# Substitutions in an antibody Fv directed at a DUF4440 protein

The target was a DUF4440 domain-containing protein from Actinomycetes. Its binding site combined helix, strand and loop residues.

Target sequence: MQDLTDLVAELERSQRQEDVDGFLALFDPSAVWVNGAGRRLIGLDEISEFTRGVLPGAMATGSVDYDVEHVAFITPDVALTGVRQQYTDLDGRPLAEDGAGSPTYVWIRTGSTWRIVAGQNTAVIAPG

Starting Fv: VH: EVQLVQSGAEVKKPGESLKISCKGSGYSLTFFDIGWVRQMPGKGLEWMGDIDSYDSKTTYSEKFKVQVTISADKSISTAYLQWSSLKASDTAMYYCARESPLYFGSRDYILVYWGQGTLVTVSS VL: DIVMTQTPLSLSVTPGQPASISCRSSQSLSRGIRKNLLHWYLQKPGQSPQLLIYKASNRYSGVPDRFSGSGSGTDFTLKISRVEAEDVGVYYCSQDLQPPYTFGQGTKVEIK

The predicted pose of the binder on its target:
């Protein structure tokens, strides 16, 4: 049985390695993802079009760290992961005034397999 | 690799129409704005406007608003810059560029990927 | 419109020596949570512009560490710590905080 923390680690790995197919494999075909610019991507076809247009080459200038901060089971087959996301330069330093996110992912289990059905990619800014 | 491939150089006469193209290679344009930038001979860069390929919304620099038309056909990942009546002063290099995030979480899209340019020469 | 003013417009630099280019905007390039939307491009002879520095201080992929950007608000600087032959070309600052997006006039860098 997959651990949700391991699946979030797979999001991280697939992004770091620019593994488009591995990244997309984590999403349910009916998933909805709101990206950092606020564009709503509806269904795996749109998520795939966006990801293929961004991810190749995106890690050439740095990397990304994911930390699972929160896991909540709504039902045995529906879960939330609260994640802290930080983009870095190639030396591992946080990007200047940029690069922090706090995405929430909603996962659904079908059989023994968890897939993302919803994701919101929210930028983190310094408290005012 | 994201590539933007522009149509070839054009030699035209004043008063003629022209439509030049910018095609996304290897990636869809659908979720990205395509901008057009003019560079007159020996001069700097001038942003002319852009188009959101998803809904075809355009934003124009006021200088160019009535002089050109920007359009896109997302089914073939292509943006266009069009003149109905060329002038000698339209002689320039024209670049397209894709506004792209540098990482997934970015809210800021930047002109990162540039086409090779299309030289337009308008002379009698 | 946001006016971008570069100084100097031309530099002639001995190889291995530093160079510095200033860019001043007519209004702040930060608005709300959007900070320092100032970018630097290099256009080498016969080539398309290429991104060097984004959001004032972040180096783009493949850009050597001899290039650095600094500044905030309305005043920004690009520095080349040791100018090399491949650095020849025209440098532009640009803003994309609001349309119309605008470029500085360009700074032509040459080796003497």
């Amino acid at each position: 049985m997959q651990d949700l923390t391991d699946l979030v680690a797979e999001l991280e790995r697939s992004q770091r390695q620019e593994d488009v197919d591995g990244f997309l494999a984590l999403f349910d075909p009916s998933a909805v993802w709101v990206n950092g610019a606020g564009r709503r991507l509806i269904g795996l076809d749109e998520i795939s079009e966006f990801t293929r247009g961004v991810l190749p080459g995106a890690m050439a200038t740095g990397s990304v760290d994911y930390d699972v901060e929160h896991v909540a089971f709504i039902t045995p087959d529906v879960a939330l992961t609260g994640v802290r996301q930080q983009y870095t330069d190639l030396d591992g330093r946080p990007l200047a005034e940029d690069g922090a996110g706090s995405p929430t992912y909603v996962w659904i289990r079908t059989g023994s397999t968890w897939r993302i059905v919803a994701g919101q990619n929210t930028a983190v800014i310094a408290p005012g | 690799e994201v590539q933007l491939v522009q149509s070839g150089a054009e030699v035209k006469k004043p008063g003629e129409s022209l439509k030049i193209s910018c095609k996304g290679s290897g990636y869809s344009l659908t979720f990205f704005d395509i901008g057009w930038v003019r560079q007159m001979p020996g001069k700097g860069l001038e942003w002319m406007g852009d188009i959101d390929s998803y809904d075809s919304k355009t934003t124009y620099s006021e200088k160019f608003k009535v002089q050109v038309t920007i359009s896109a056909d997302k089914s073939i990942s292509t943006a266009y810059l069009q003149w109905s009546s060329l002038k000698a002063s339209d002689t320039a290099m024209y670049y397209c560029a894709r506004e792209s995030p540098l990482y997934f979480g970015s809210r800021d899209y930047i002109l990162v990927y540039w086409g090779q340019g299309t030289l337009v020469t308008v002379s009698s | 419109d946001i006016v971008m003013t570069q100084t100097p417009l031309s530099l002639s630099v001995t190889p291995g020596q530093p160079a510095s280019i200033s860019c001043r905007s007519s209004q702040s390039l930060s608005r709300g949570i959007r900070k320092n939307l100032l970018h630097w491009y290099l256009q080498k002879p016969g080539q398309s512009p290429q991104l060097l520095i984004y959001k004032a201080s972040n180096r783009y992929s493949g850009v050597p560490d001899r290039f650095s950007g600094s500044g905030s608000g309305t005043d920004f600087t690009l520095k080349i710590s040791r100018v090399e032959a491949e650095d020849v070309g025209v440098y532009y600052c640009s803003q994309d905080l609001q349309p119309p997006y605008t470029f500085g006039q360009g700074t032509k860098v040459e080796i003497k």

All structures and effects on binding reported here were computed by structure prediction, and none was measured in a laboratory. Binder residues carry the prefix H: (heavy) or L: (light) and are numbered sequentially along each chain, while target residues have no prefix. Each mutant was built on the running best, initially the starting Fv, and compared with it.

## CDR-H3 and the flanking contacts

Introduced into the binder, H:Tyr103→Val/L:Ser61→Phe severely compromised the predicted affinity. In CDR-H3, H:Tyr103 had lain against Tyr87, Leu95, Asp98 and Gly99, hydrogen bonding to Asp98 and the Gly99 backbone, while L:Ser61 had touched Thr61. The mutant could not be placed reliably. Valine lacks both ring and hydroxyl, a plausible cost, although the bulky phenylalanine may also have contributed.

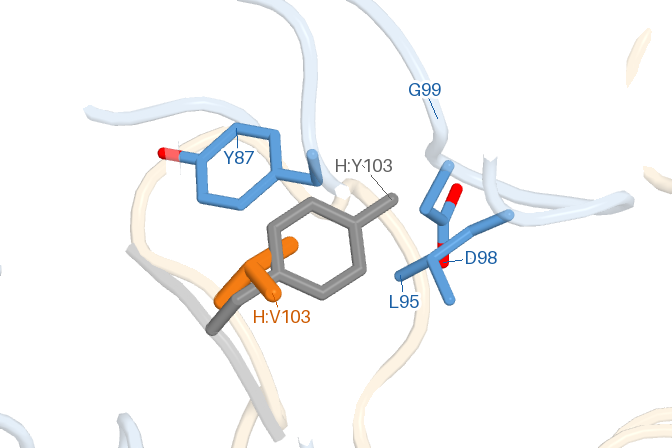
H:Tyr103→Val, with the old side chain in gray, the new one in orange, and target residues Tyr87, Leu95, Asp98 and Gly99 in blue. Here and below, any dashes link polar atoms that lie close in one sampled model; the discussion ignores those that don't recur across predictions.

Taken as a pair, H:Asp52→Glu/L:Asn58→Val appeared to disfavor modelled binding strongly. H:Asp52 in CDR-H2 had formed a salt bridge with Arg39, and L:Asn58 in CDR-L2 had grazed Leu95 and Ala96. Glutamate keeps the charge on a longer side chain, but without a dependable complex neither substitution could be singled out.

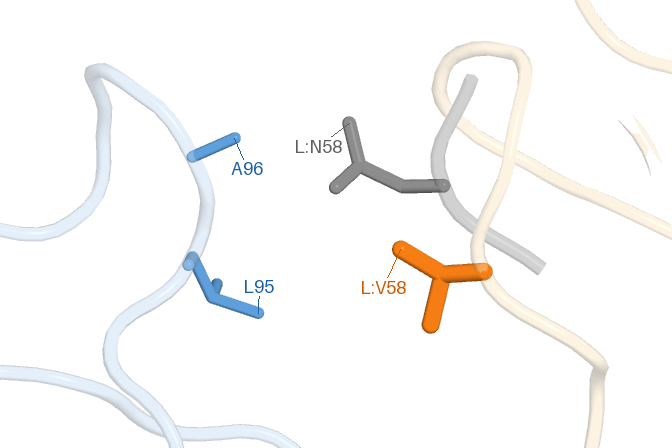
L:Asn58→Val beside target Leu95 and Ala96.

The binder was next given H:Arg107→Val/L:Ser61→Ile, and the predicted outcome was essentially no change. Like the arginine, H:Val107 only skirted Gly36 and Ala37, though it also brushed Ala123. L:Ile61 extended the Thr61 contact to Gly57 and Ala60. Any gain may have been offset as H:Tyr103 lost its Leu95 contact and its bond to Gly99.

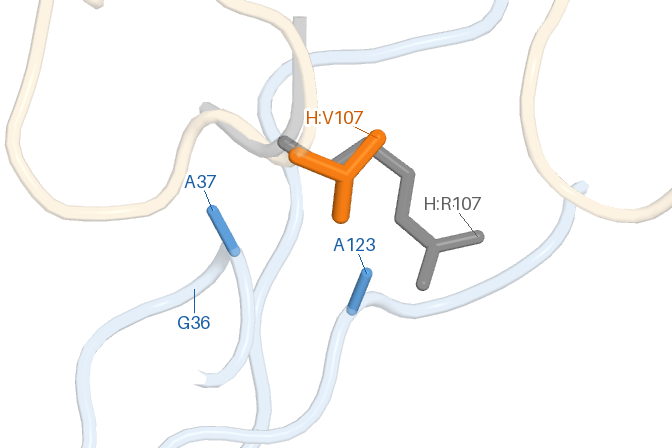
H:Arg107→Val near target Gly36, Ala37 and Ala123.

## CDR-H1 and the surface around Arg39

The H:Phe31→Leu/H:Arg107→Ser mutant was expected to bind far less tightly than the running best. The H:Phe31 ring had covered Arg39, Leu41, Glu46, Glu49 and Phe50, whereas H:Arg107 had made only marginal contact. Reduced coverage by leucine was one possible cause, but no trustworthy arrangement emerged to confirm it.

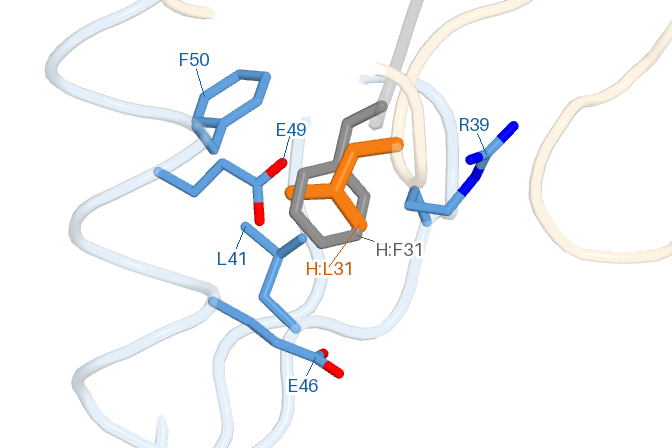
H:Phe31→Leu with target Arg39, Leu41, Glu46, Glu49 and Phe50.

The H:Phe31→Arg/L:Tyr54→Phe mutant was much like the running best in computed binding. H:Arg31 exchanged the ring's packing for a salt bridge to Glu49, while bringing its positive charge close to Arg39, which lost its bridge to H:Asp52. In the framework, L:Phe54 rested on Thr61, where tyrosine had only grazed Leu95. Gains and losses apparently balanced, and the starting Fv remained the running best.

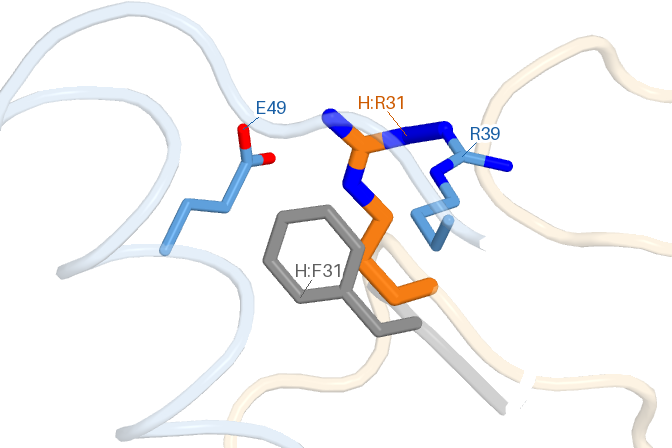
H:Phe31→Arg with target Arg39 and Glu49, the old binder overlaid on the new pose.

## The middle of CDR-H3 and its surroundings

Introducing H:Gly105→Asp/H:Arg107→Lys improved the predicted affinity. H:Gly105 had offered only a backbone hydrogen bond to Tyr87. Aspartate kept it, packed against Tyr87, and added hydrogen bonds to Asn121 and the Gly36 backbone. H:Lys107 formed a salt bridge with Asp98 that arginine had not made. Both residues seemed to engage available polar partners, so neither could take sole credit. The pair was carried forward.

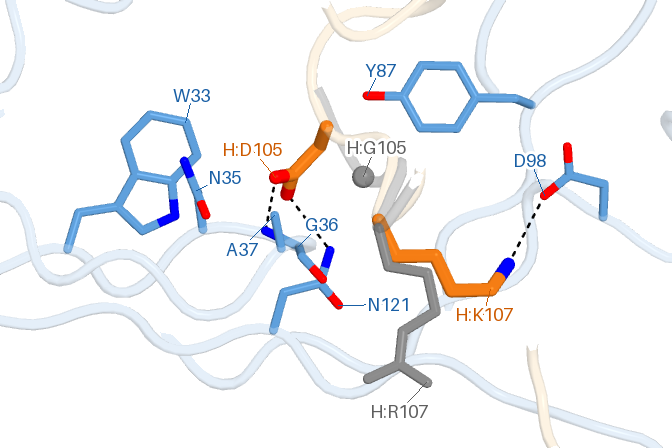
H:Gly105→Asp/H:Arg107→Lys among target residues including Gly36, Tyr87, Asp98 and Asn121.

Together, H:Ser106→Gly/L:Lys35→Val appeared to disfavor predicted binding. Both positions made only light contact before and after, the first with Gly36 and Ala37 and the second around Glu97. Elsewhere, despite some new contacts, H:Tyr103 lost its bond to Asp98, H:Asp105 its packing against Tyr87, and L:Ile33 its contact with Ile125. Glycine may have loosened the loop.

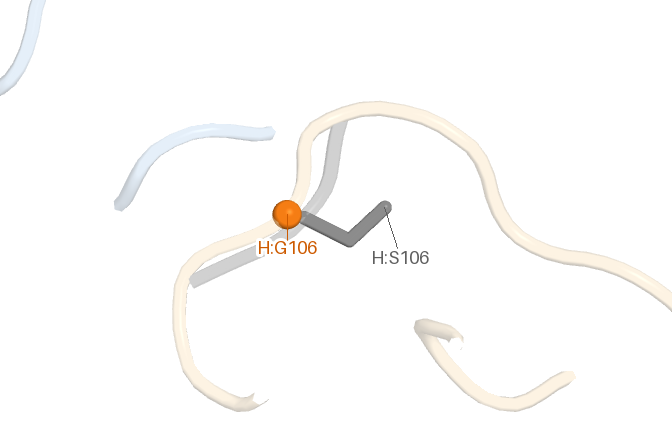
H:Ser106→Gly, with no target residue near enough to be drawn.

The binder then received H:Phe31→Trp/H:Phe104→Leu, and the computed outcome was an improvement. H:Trp31 covered the same surface as phenylalanine and added a hydrogen bond to Glu49 and a backbone bond to Arg39. H:Leu104 retained the contacts of the largely hydrophobic pocket formed by Gln15, Phe23, Trp33, Phe50, Thr51, Val54 and Leu55. Nearby, H:Asp105 gained a bond to Gln85 and H:Pro101 reached Phe50. The indole's hydrogen bond donor, a better-seated loop, or both may have helped. This mutant became the running best.

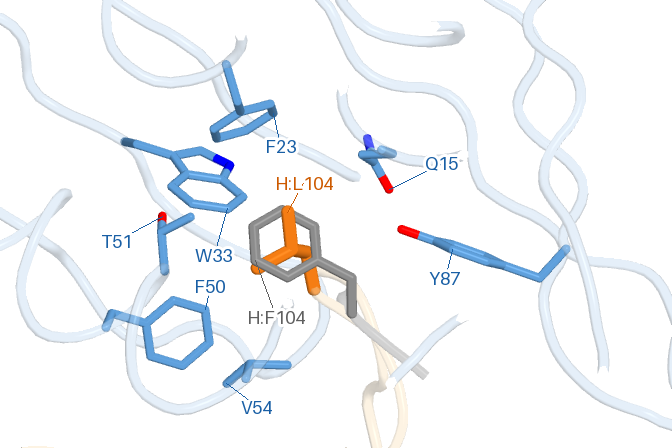
H:Phe104→Leu among target Gln15, Phe23, Trp33, Phe50, Thr51, Val54 and Tyr87.

The H:Leu102→Phe/H:Tyr103→Met mutant was predicted to bind much less tightly than the running best. H:Leu102 had scarcely reached Ala58, while H:Tyr103 had contacted Tyr87 and Leu95 and bonded to Asp98 and Gly99. The new complex was too uncertain to interpret. As with valine earlier, the result suggested a need for the tyrosine ring, though again a second substitution was present.

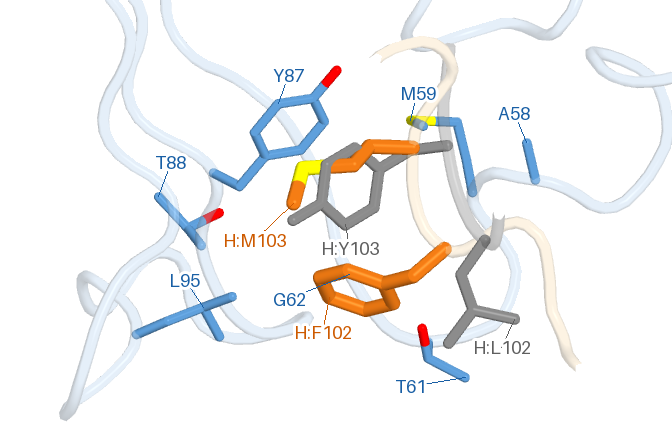
H:Leu102→Phe/H:Tyr103→Met near target residues including Ala58, Met59, Tyr87 and Leu95.

## The helix bearing Glu49 and Phe50

The H:Trp31→Tyr/H:Ser106→Leu mutant was a far weaker predicted binder than the running best. H:Trp31 had spanned the surface from Arg39 to Phe50, and H:Ser106 had shared a backbone hydrogen bond with Ala37. No reliable placement was found, so a poorer ring fit and crowding by leucine both remained conjectures.

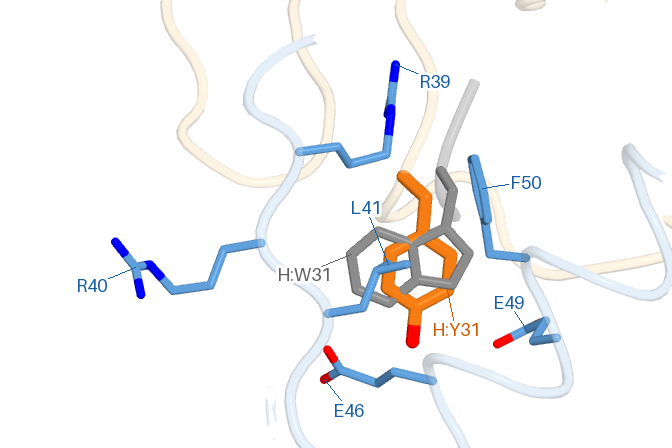
H:Trp31→Tyr with target Arg39, Arg40, Leu41, Glu46, Glu49 and Phe50.

Once introduced, H:Trp31→Asn/H:Lys107→Pro compromised the modelled affinity. H:Asn31 preserved the hydrogen bonds to Arg39 and Glu49 but none of the indole's packing. H:Pro107 gave up the Asp98 salt bridge, and neighboring H:Ser106 lost its bond to Ala37. Lost surface coverage or proline's restriction of the backbone could each have explained the decline.

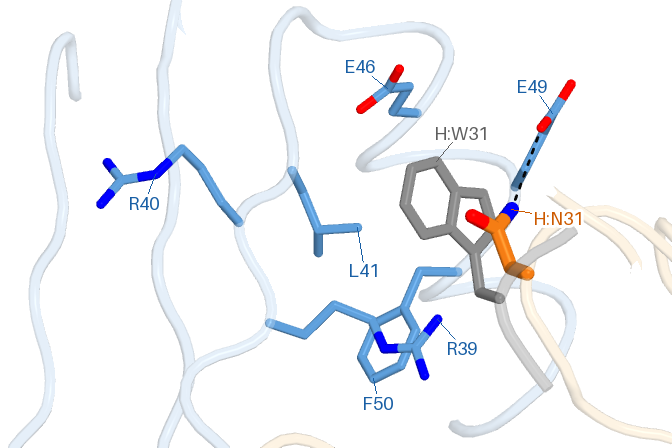
H:Trp31→Asn beside target residues including Arg39, Glu49 and Phe50.

In combination, H:Trp31→Tyr/H:Pro101→Val appeared strongly unfavorable for computed binding. H:Tyr31 still bonded to Glu49 and lay against Glu49 and Phe50, but no longer engaged Arg39, Leu41 or Glu46. H:Val101 kept Val54 and lost Phe50, as H:Phe32 also lost Phe50 and H:Arg98 its bond to the Gly53 backbone. Both heavy-chain loops thus seemed to sit less closely on the helix.

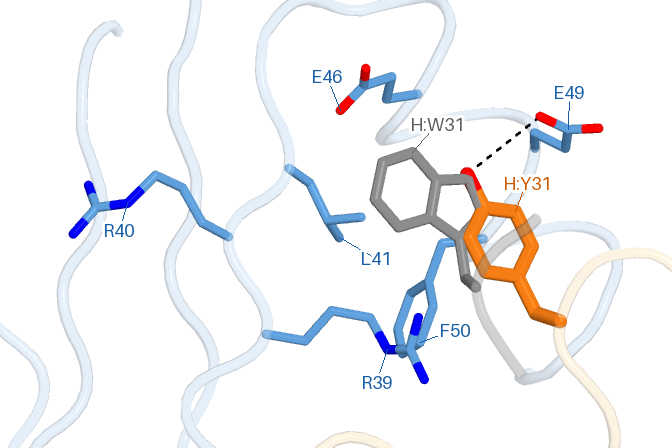
H:Trp31→Tyr facing target residues including Arg39, Leu41, Glu49 and Phe50.

## The Leu95–Gly99 loop, the pocket and adjoining surfaces

With the change H:Leu102→Val/L:Asn58→Thr, predicted binding stayed about the same. H:Val102 remained peripheral, brushing Val54 as well as Ala58, and L:Thr58 dropped asparagine's hydrogen bond to the Ala96 backbone. H:Tyr103 lost its bonds to Asp98 and Gly99 but gained contact with Met59, suggesting that these polar interactions were replaceable. The pair was not retained.

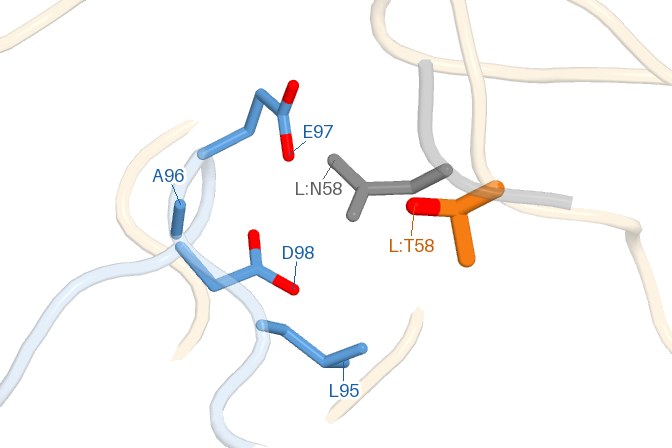
L:Asn58→Thr beside target Leu95, Ala96, Glu97 and Asp98.

The H:Leu104→Asn/L:Ser57→Leu mutant was expected to bind far more weakly than the running best. Of the pocket residues that leucine had contacted, H:Asn104 kept only Trp33. L:Leu57 pressed more closely against Ala96 than serine had. The likelier cause was the polar amide, which is costly to strip of water and poorly suited to a hydrophobic pocket.

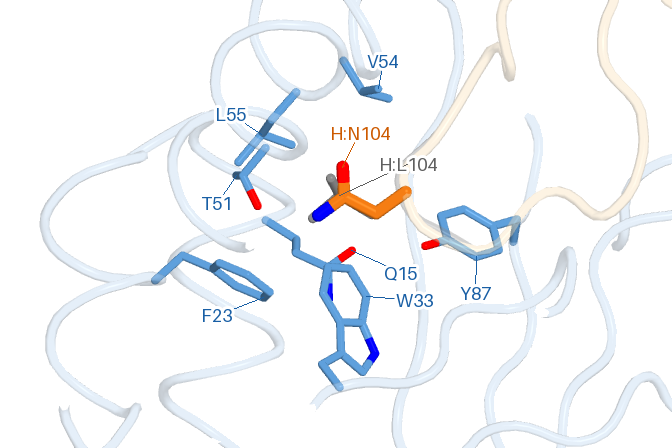
H:Leu104→Asn among target Gln15, Phe23, Trp33, Thr51, Val54, Leu55 and Tyr87.

The H:Asp105→Val/L:Asn36→His mutant was modelled as a much weaker binder than the running best. H:Asp105 had hydrogen bonded to Gly36, Gln85, Tyr87 and Asn121, whereas L:Asn36 had hardly met Glu97. Valine's branched, nonpolar side chain cannot replace a carboxylate's bonds, a reasonable explanation that could not be checked without a reliable complex.

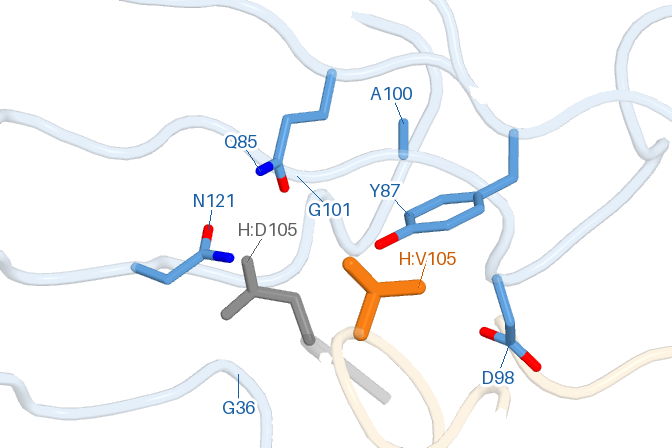
H:Asp105→Val with target residues including Gly36, Gln85, Tyr87 and Asn121.

Placed in the binder, H:Lys107→Leu/L:Asn58→Tyr roughly conserved the predicted affinity. H:Leu107 replaced the Asp98 salt bridge with a backbone hydrogen bond, and L:Tyr58 traded the Ala96 bond for packing against Leu95 and Ala96. H:Tyr103 again exchanged its hydrogen bonds for contact with Met59. The lysine's charge seemed dispensable in this setting, and the running best was unchanged.

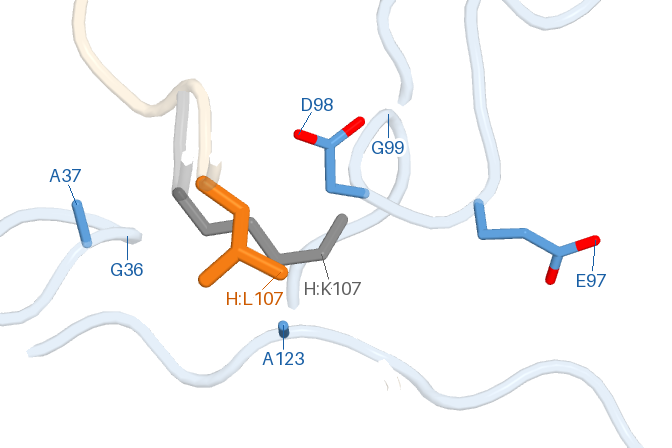
H:Lys107→Leu near target Gly36, Ala37, Glu97, Asp98, Gly99 and Ala123.

Taken together, H:Trp31→Glu/H:Leu102→Trp appeared to disfavor predicted binding heavily. Glutamate replaced the broadly packed indole at a position next to the acidic Glu46 and Glu49, while tryptophan added bulk where leucine had just touched Ala58. Repulsion and crowding were both plausible, but the mutant's position on the target remained unresolved.

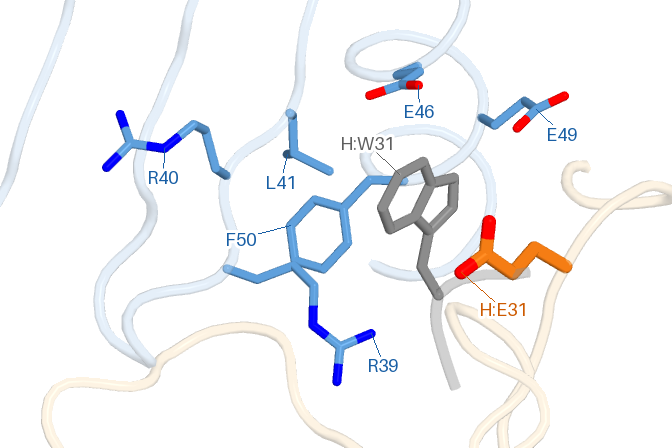
H:Trp31→Glu overlaid on the earlier design's pose, with target residues including Arg39, Glu46 and Glu49.

## The interface as a whole

The best design overall carried H:Phe31→Trp/H:Phe104→Leu/H:Gly105→Asp/H:Arg107→Lys and an unchanged light chain. It was predicted to bind far better than the starting Fv, with a confidently modelled interface.

Final Fv: VH: EVQLVQSGAEVKKPGESLKISCKGSGYSLTWFDIGWVRQMPGKGLEWMGDIDSYDSKTTYSEKFKVQVTISADKSISTAYLQWSSLKASDTAMYYCARESPLYLDSKDYILVYWGQGTLVTVSS VL: DIVMTQTPLSLSVTPGQPASISCRSSQSLSRGIRKNLLHWYLQKPGQSPQLLIYKASNRYSGVPDRFSGSGSGTDFTLKISRVEAEDVGVYYCSQDLQPPYTFGQGTKVEIK

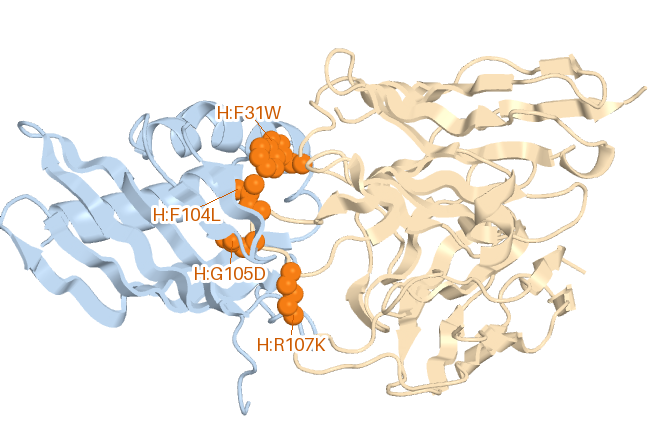
The whole final complex, with the target in pale blue, the binder in pale orange and the side chains that differ from the start as orange spheres.

The predictions favored an interface carried by CDR-H3: a hydrophobic leucine or phenylalanine at H:104 for the Trp33 pocket, an aspartate at H:105 for the polar groups of Gly36, Gln85 and Asn121, and a tyrosine at H:103, whose ring seemed more important than its hydrogen bonds. Along the helix they favored tryptophan at H:31, combining broad packing with a bond to Glu49, supported by H:Phe32 and H:Pro101. Aromaticity alone did not explain H:31, since arginine was tolerated in one mutant and both tyrosine mutants fared badly. Lysine at H:107 paired with Asp98, but this position, like L:58 and L:61, accepted other side chains in some combinations.

Because every mutant held two substitutions, these preferences remained inferences. The predictions argued against a polar residue at H:104, a nonpolar one at H:105, removal of the H:103 ring, small or acidic residues at H:31, large aromatics at H:102, and replacement of H:Pro101 or H:Ser106.